# Designing an antibody against a DUF1540 protein

The target is a bacterial protein containing a DUF1540 domain. The site consists mostly of loops, with a short stretch of strand, and mixes acidic and hydrophobic side chains.

Target sequence: MIKTVIEMPRVSQCEMVGCVYNSKKRCHAKAITVGDFLSPECDTYLPGSAHVTQVKTDAGVGACKVIGCEFNTDYECSPDEVQLGHQDGMVRCLSYQER

The binder is an antibody Fv with a heavy chain (HC) and a light chain (LC), each numbered sequentially.

Starting design: VH: EVQLVQSGAEVKKPGASVKVSCKASGYIFTHGSMYWVRQAPGQGLEWIGEIKIGYLKTNFNEKFKSRATLTVDTSTSTAYLELSSLRSEDTAVYYCARIDILFYWGQGTLVTVSS VL: DIQMTQSPSSLSASVGDRVTITCKASQNIKKYVAWFQQKPGKAPKGLIYSASKLESGVPSRFSGSGSGTDFTLTISSLQPEDFATYYCQQFRSYPLTFGQGTKVEIK

Computed backbone of the complex, before any changes:
């Protein structure tokens, strides 16, 4: 069986420790999606008190829907890594820059 | 395939409330927002508000803020718009819409408010 | 609130005509505009997003242009199925607002 390797920007930190995928400010989802056209919130956020136990790898950014972000090209994020944080009661991409 | 299927037409008297449902399929329901839009007969489109489903956070057009409630049931992948204190000018087709990469719209729900 | 003003409110055209519809925003919305087509009794259908990007499955005779406050939807050669009402919408800031619509009718 051939495993596909898909290179994605790494989620290097996430401040939302109340997310099921968060362990020690790292995101352990396989991949996240970010936002809608203007709002860079993490779509993958799942609130909960129990956390995932599979913590070998950091999540990648699978798609970014924030077309207003400077780093968005064809719904893909260009930096090597991004950071997520708590803003306005939501988990948002802190690496977002309006173009 | 993303689908949004709305509840059927409603006839209401002034002062009543209506609750319109919008059942989603074909995507992860808690990712992103559900928008609500209405269109009075022969008129244009009017944005009512949105709910960011995973966060249960709402944004409203101020015109509707005091009378509209947006909720979701994640176990059935269904969004709801409730509009209270109905008036005849609330007669319209009410749409749910999913704003993702593409715009997906429900088929619309006619709400008629008449004496 | 950002007001979106469409011109004209209606027009009559023949199959094969070039149709141009404009939308003016009350303040700078960069390219945060979408265009929708709506036929009677149907939900709106997306045509153009981000001012000029064609949605999947939309015929190439549709195009959009503009930035800032002035935006244009163009149908290069009108077809029978294009007789509908067209709306612009800004998604720069809340509340989201639509233009009043442009009805394209058979001449």
């Amino acid at each position: 069986m051939i495993k596909t390797v898909i290179e994605m920007p790494r989620v290097s930190q996430c401040e939302m420790v109340g997310c099921v995928y968060n362990s020690k400010k790292r995101c352990h989802a396989k991949a996240i999606t970010v936002g809608d056209f203007l709002s860079p919130e993490c779509d993958t956020y799942l609130p909960g008190s129990a956390h995932v136990t599979q913590v070998k790898t950091d999540a990648g950014v699978g798609a970014c829907k924030v077309i207003g972000c400077e780093f968005n090209t064809d719904y893909e994020c260009s930096p090597d890594e991004v950071q997520l944080g708590h803003q306005d009661g939501m988990v948002r991409c802190l690496s977002y820059q309006e173009r | 395939e993303v689908q949004l299927v709305q509840s059927g037409a409603e006839v209401k008297k002034p002062g009543a409330s209506v609750k319109v449902s919008c059942k989603a399929s074909g995507y992860i329901f808690t990712h992103g927002s559900m928008y609500w839009v209405r269109q009075a007969p022969g008129q244009g489109l009017e944005w009512i508000g949105e709910i960011k489903i995973g966060y249960l956070k709402t944004n409203f057009n101020e015109k509707f803020k005091s009378r509209a409630t947006l909720t979701v049931d994640t176990s059935t992948s269904t969004a709801y718009l409730e509009l209270s204190s109905l008036r005849s000018e609330d007669t319209a087709v009410y749409y749910c819409a999913r704003i993702d990469i593409l715009f997906y719209w429900g088929q619309g729900t006619l709400v008629t408010v008449s004496s | 609130d950002i007001q979106m003003t469409q011109s004209p409110s209606s027009l009559s055209a023949s199959v094969g005509d070039r149709v141009t519809i404009t939308c003016k925003a009350s303040q700078n919305i960069k390219k945060y505009v979408a265009w929708f087509q709506q036929k009677p009794g149907k939900a709106p259908k997306g045509l153009i997003y981000s001012a000029s990007k064609l949605e999947s499955g939309v015929p190439s005779r549709f195009s959009g242009s503009g930035s800032g406050t002035d935006f244009t939807l163009t149908i290069s050669s009108l077809q029978p199925e294009d007789f509908a009402t067209y709306y612009c919408q800004q998604f720069r800031s809340y509340p989201l607002t639509f233009g009043q619509g442009t009805k394209v009718e058979i001449k």

All structures and binding outcomes here are predicted from computer models, not measured. Each step tests a mutation on the best design so far, the current lead.

## The LC side of the interface

Problem: Is LC Arg92Gly a predicted gain, loss or wash?

Solution: A loss. In CDR-L3, LC Arg92 forms a salt bridge with target Glu98. Glycine has no side chain to continue that pairing, which may be the cost, though the variant cannot be placed reliably.

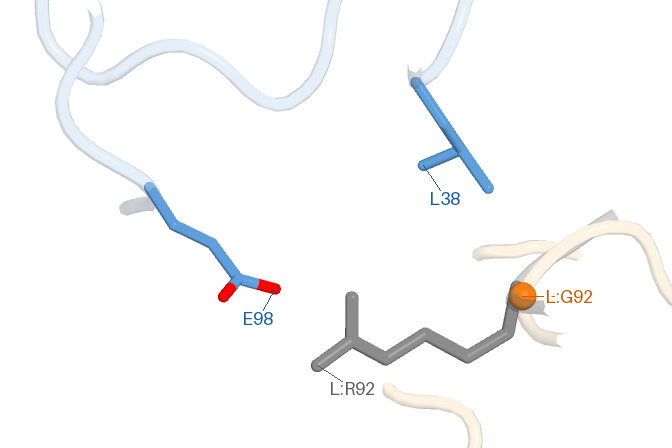
LC Arg92Gly, laid onto the earlier pose near target Leu38 and Glu98, with the old side chain gray, the new residue orange and the target blue. Each close-up shows one of several predicted models, with close polar atoms joined by dashes; the description keeps to bonds found in a majority of the models.

Problem: What does LC Tyr49Asn do to the modelled strength of the complex?

Solution: Nothing notable, so the lead stays. This framework tyrosine packs against target Tyr75 and hydrogen-bonds to it. Asparagine meets target Phe37 instead, and HC Ile101 also loses touch with target Tyr75. Those contacts seem replaceable.

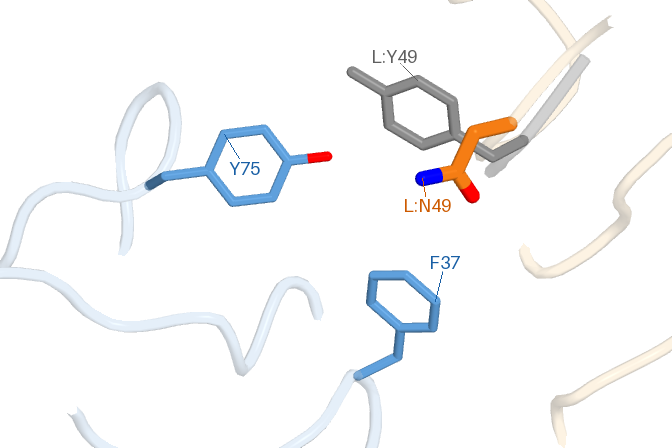
LC Tyr49Asn with target Phe37 and Tyr75.

## CDR-H2 and the charge pairs

Problem: Which label fits the prediction for HC Tyr55Arg: beneficial, detrimental or neutral?

Solution: Strongly detrimental. HC Tyr55, in CDR-H2, rests against target Glu41, Tyr45, Met90 and Val91, and hydrogen-bonds to the backbone of target Cys42 and Val91. The arginine variant has no trustworthy pose. A flexible, charged chain probably cannot reproduce the ring's fit and hydrogen bonds.

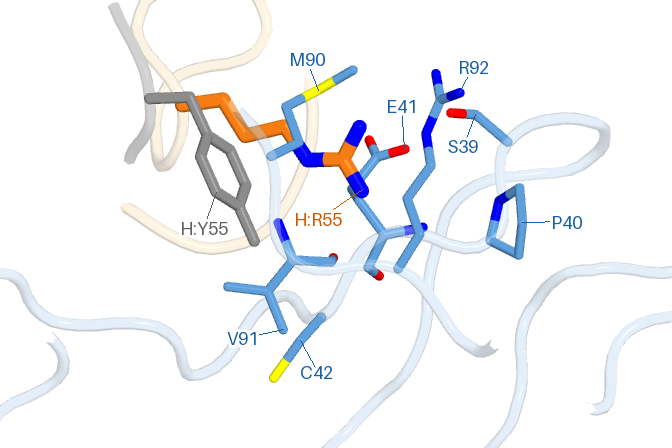
HC Tyr55Arg, overlaid on the earlier pose near target Glu41, Cys42, Met90 and Val91.

Problem: Does LC Arg92Ser come out as a computed gain, loss or wash?

Solution: A loss. Its pose is uncertain, but serine is too short and lacks the charge to replace the salt bridge to target Glu98. Together with the glycine result, this suggests that a long, positive side chain matters here.

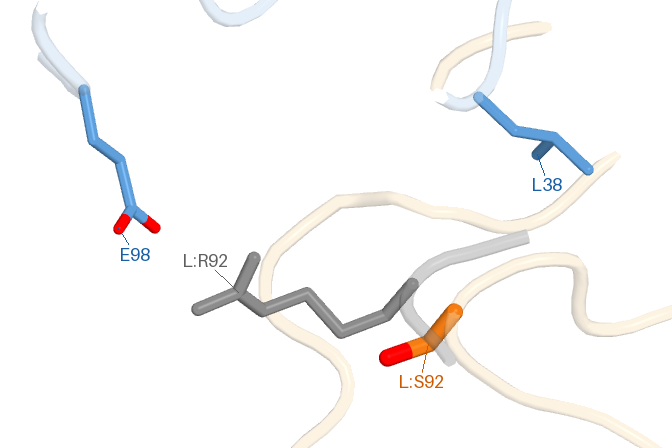
LC Arg92Ser with target Leu38 and Glu98.

Problem: How is HC Asp100His expected to affect binding?

Solution: It weakens it. HC Asp100, in CDR-H3, pairs with target Lys65. Histidine is bulkier and has no negative charge, so losing the salt bridge is a likely cause, although no dependable pose confirms it.

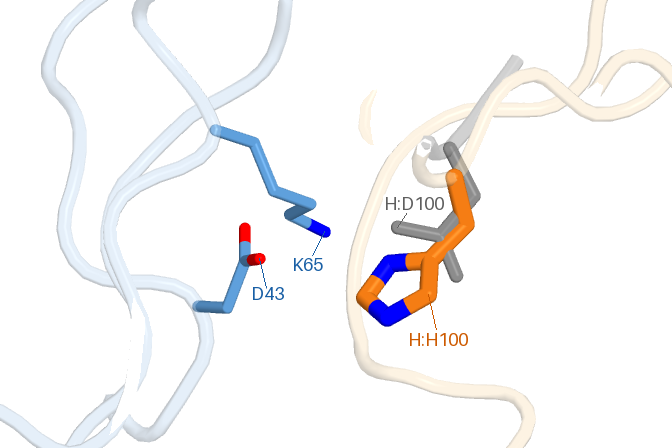
HC Asp100His, set on the earlier pose beside target Asp43 and Lys65.

Problem: Is HC Lys57Thr predicted to be beneficial, detrimental or neutral?

Solution: Strongly detrimental. This CDR-H2 lysine lies along target Met90 and hydrogen-bonds to the backbone of target Asp88. The variant's placement is unresolved, but short, branched threonine probably lacks the reach for both jobs.

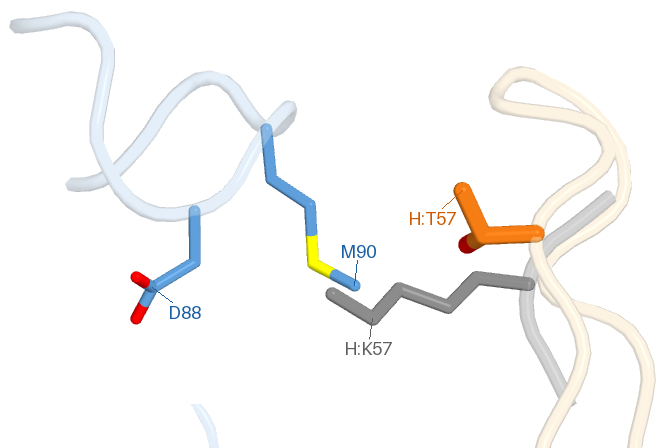
HC Lys57Thr with target Asp88 and Met90.

## CDR-L2 and CDR-H2

Problem: Gain, loss or wash: what is predicted for LC Ser50Asp?

Solution: A loss. LC Ser50, in CDR-L2, only grazes target Ile67. Aspartate yields no reliable pose. Bringing a charge up to a hydrophobic side chain may mean shedding water with nothing gained in return.

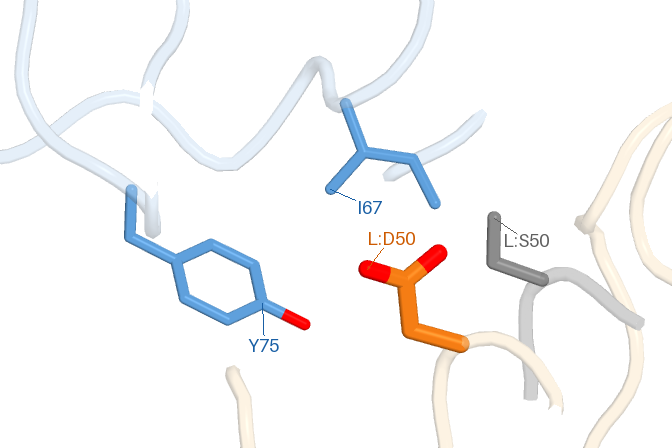
LC Ser50Asp with target Ile67 and Tyr75.

Problem: What does HC Gly54Leu do to predicted binding?

Solution: It strengthens it, and the variant becomes the current lead. The CDR-H2 glycine makes only glancing contact with target Tyr45 and Pro47, whereas leucine packs against target Asp43 and Tyr45, apparently filling unused space. Elsewhere, HC Ile101 replaces HC Ile99 against target Phe37, and LC Tyr49 stops packing on target Tyr75.

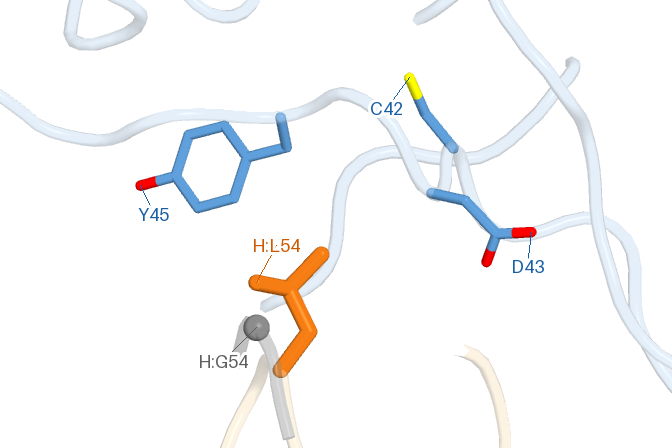
HC Gly54Leu with target Cys42, Asp43 and Tyr45.

Problem: Do the models label HC Tyr55Phe beneficial, detrimental or neutral?

Solution: Strongly detrimental. Phenylalanine keeps the ring and drops only the hydroxyl, yet the complex no longer settles into a credible pose. The hydrogen bonds to the backbone of target Cys42 and Val91 therefore look important. Since arginine also fares badly, this spot seems to need ring and hydroxyl together.

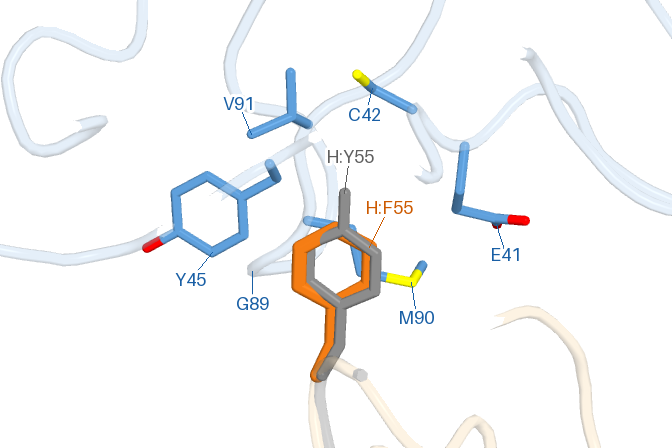
HC Tyr55Phe, superimposed on the earlier pose near target Cys42, Tyr45, Met90 and Val91.

Problem: Is LC Ser50Ala an expected gain, loss or wash?

Solution: A wash, and the lead is unchanged. Like serine, alanine just brushes target Ile67, so the serine hydroxyl appears to add little.

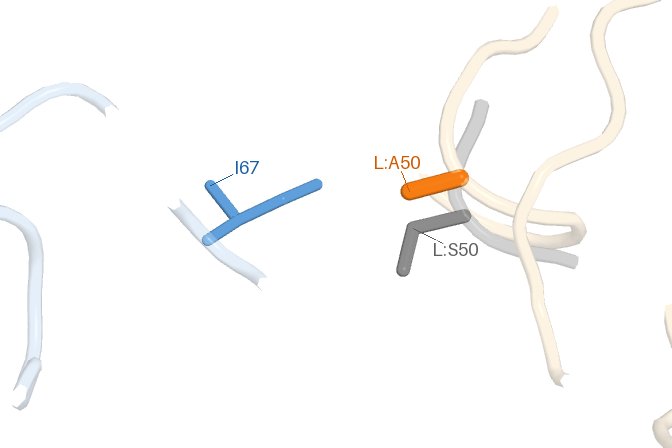
LC Ser50Ala with target Ile67.

Problem: How does LC Ser50Tyr change the computed strength of the complex?

Solution: It strengthens it and is carried forward. Where serine hardly reaches target Ile67, tyrosine lies against both Ile67 and Gly68. New packing also joins LC Tyr49 to target Ile67, LC Lys30 to target Glu98, and HC Ile99 to target Phe37. With alanine neutral and aspartate detrimental, this patch seems to reward a broad, uncharged surface.

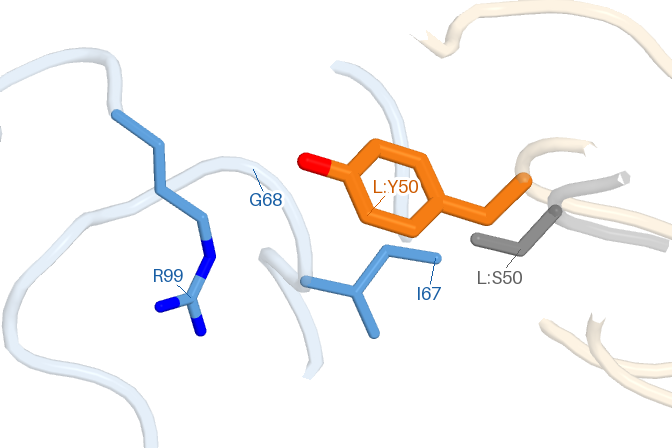
LC Ser50Tyr with target Ile67, Gly68 and Arg99.

## The HC loops

Problem: Which predicted label suits HC Ser33Arg: beneficial, detrimental or neutral?

Solution: Beneficial, making this the current lead. The CDR-H1 serine scarcely contacts target Asp36. Arginine forms a salt bridge with it, packs against target Leu38 and hydrogen-bonds to target Ser39, so length and charge both appear useful.

Other contacts shift too. HC Asp100 gains a backbone-to-backbone hydrogen bond with target Phe37, and LC Lys53 meets target Ile67. HC Lys52 gives up target Asp36 and Met90, while LC Tyr32 leaves target Gly68.

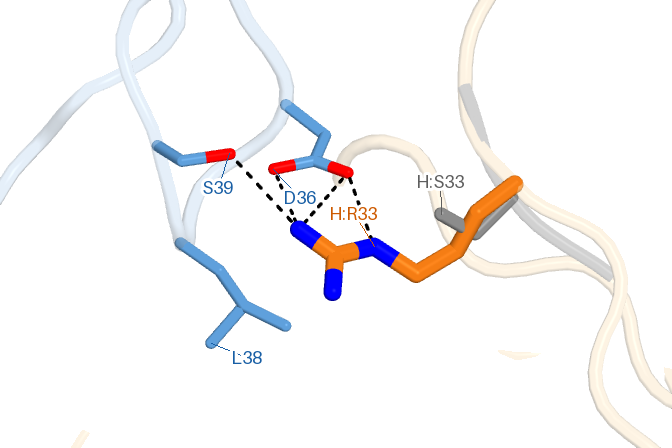
HC Ser33Arg with target Asp36, Leu38 and Ser39.

Problem: In the models, is HC Ile101Leu a gain, loss or wash?

Solution: A wash, so isoleucine stays. From CDR-H3 it touches target Phe37, Lys65 and Tyr75, while leucine keeps only Tyr75. The contacts do not explain why this costs so little.

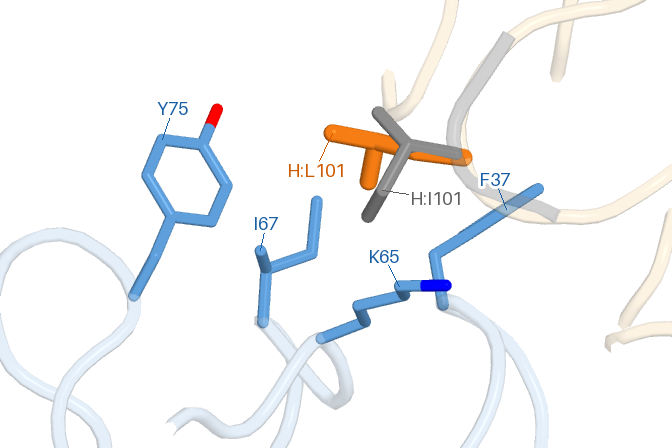
HC Ile101Leu with target Phe37, Lys65, Ile67 and Tyr75.

Problem: What is HC Lys52Arg predicted to do to binding strength?

Solution: Nothing notable, and it is not kept. The CDR-H2 lysine hydrogen-bonds to target Ser39 and both packs and pairs with target Glu41. Arginine forms salt bridges with target Glu41 and Asp43.

HC Arg33 also picks up target Glu41, and LC Phe91 meets target Phe37. However, HC Arg33 loses target Leu38, LC Lys53 loses target Ile67, and HC Arg98 sits near the like-charged target Lys65. These changes plausibly cancel.

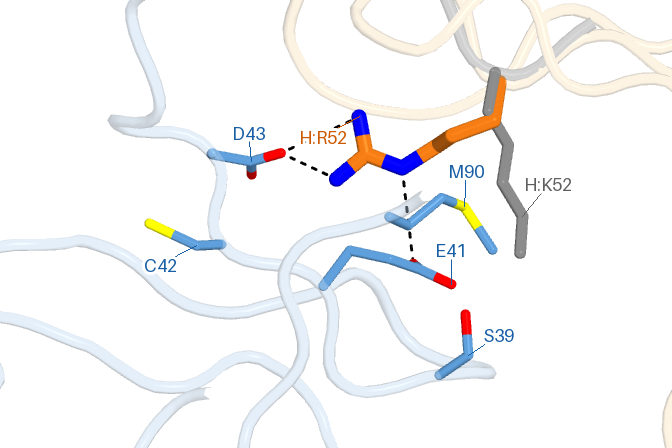
HC Lys52Arg with target Ser39, Glu41 and Asp43.

Problem: Is the computed effect of HC Arg33Ile beneficial, detrimental or neutral?

Solution: Strongly detrimental. Isoleucine merely packs against target Asp36, giving up the salt bridge and the contacts with target Leu38 and Ser39. HC Asp100 also loses its backbone bond to target Phe37 and its packing on target Lys65. New packing of LC Tyr32 on target Glu98 and LC Phe91 on target Phe37 does not compensate. Hydrophobic bulk seems a poor partner for this acidic spot.

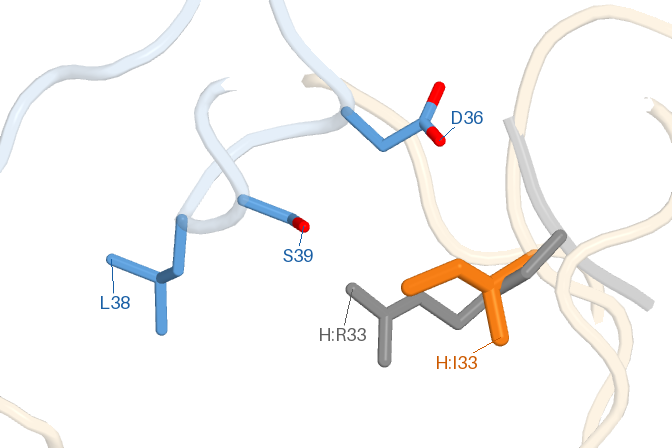
HC Arg33Ile with target Asp36, Leu38 and Ser39.

## What the target wants

The best design carries HC Ser33Arg + HC Gly54Leu + LC Ser50Tyr. It is predicted to bind far better than the start, with moderate confidence in the modelled interface.

Final design: VH: EVQLVQSGAEVKKPGASVKVSCKASGYIFTHGRMYWVRQAPGQGLEWIGEIKILYLKTNFNEKFKSRATLTVDTSTSTAYLELSSLRSEDTAVYYCARIDILFYWGQGTLVTVSS VL: DIQMTQSPSSLSASVGDRVTITCKASQNIKKYVAWFQQKPGKAPKGLIYYASKLESGVPSRFSGSGSGTDFTLTISSLQPEDFATYYCQQFRSYPLTFGQGTKVEIK

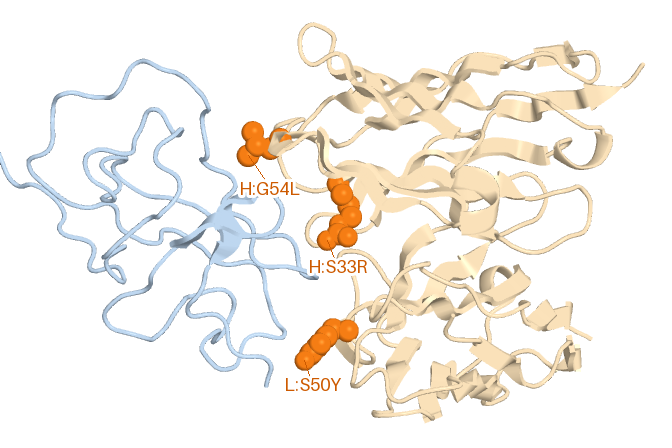
The final complex, with the target pale blue, the binder pale orange and side chains that differ from the start as orange spheres.

The predictions favor tyrosine at HC 55, for packing and hydrogen bonds to the target backbone, and lysine at HC 57, reaching target Asp88 and Met90. They also favor complementary charges: HC Arg33 facing target Asp36, HC Asp100 facing target Lys65, and LC Arg92 facing target Glu98.

Where small residues leave room, uncharged bulk is favored: leucine at HC 54 against target Asp43 and Tyr45, and tyrosine at LC 50 over target Ile67 and Gly68. There is some latitude for asparagine at LC 49, arginine at HC 52 and leucine at HC 101.

The models argue against removing the HC Tyr55 hydroxyl, shortening HC Lys57, neutralizing the charged partners of target Asp36, Lys65 and Glu98, or placing an acid beside target Ile67.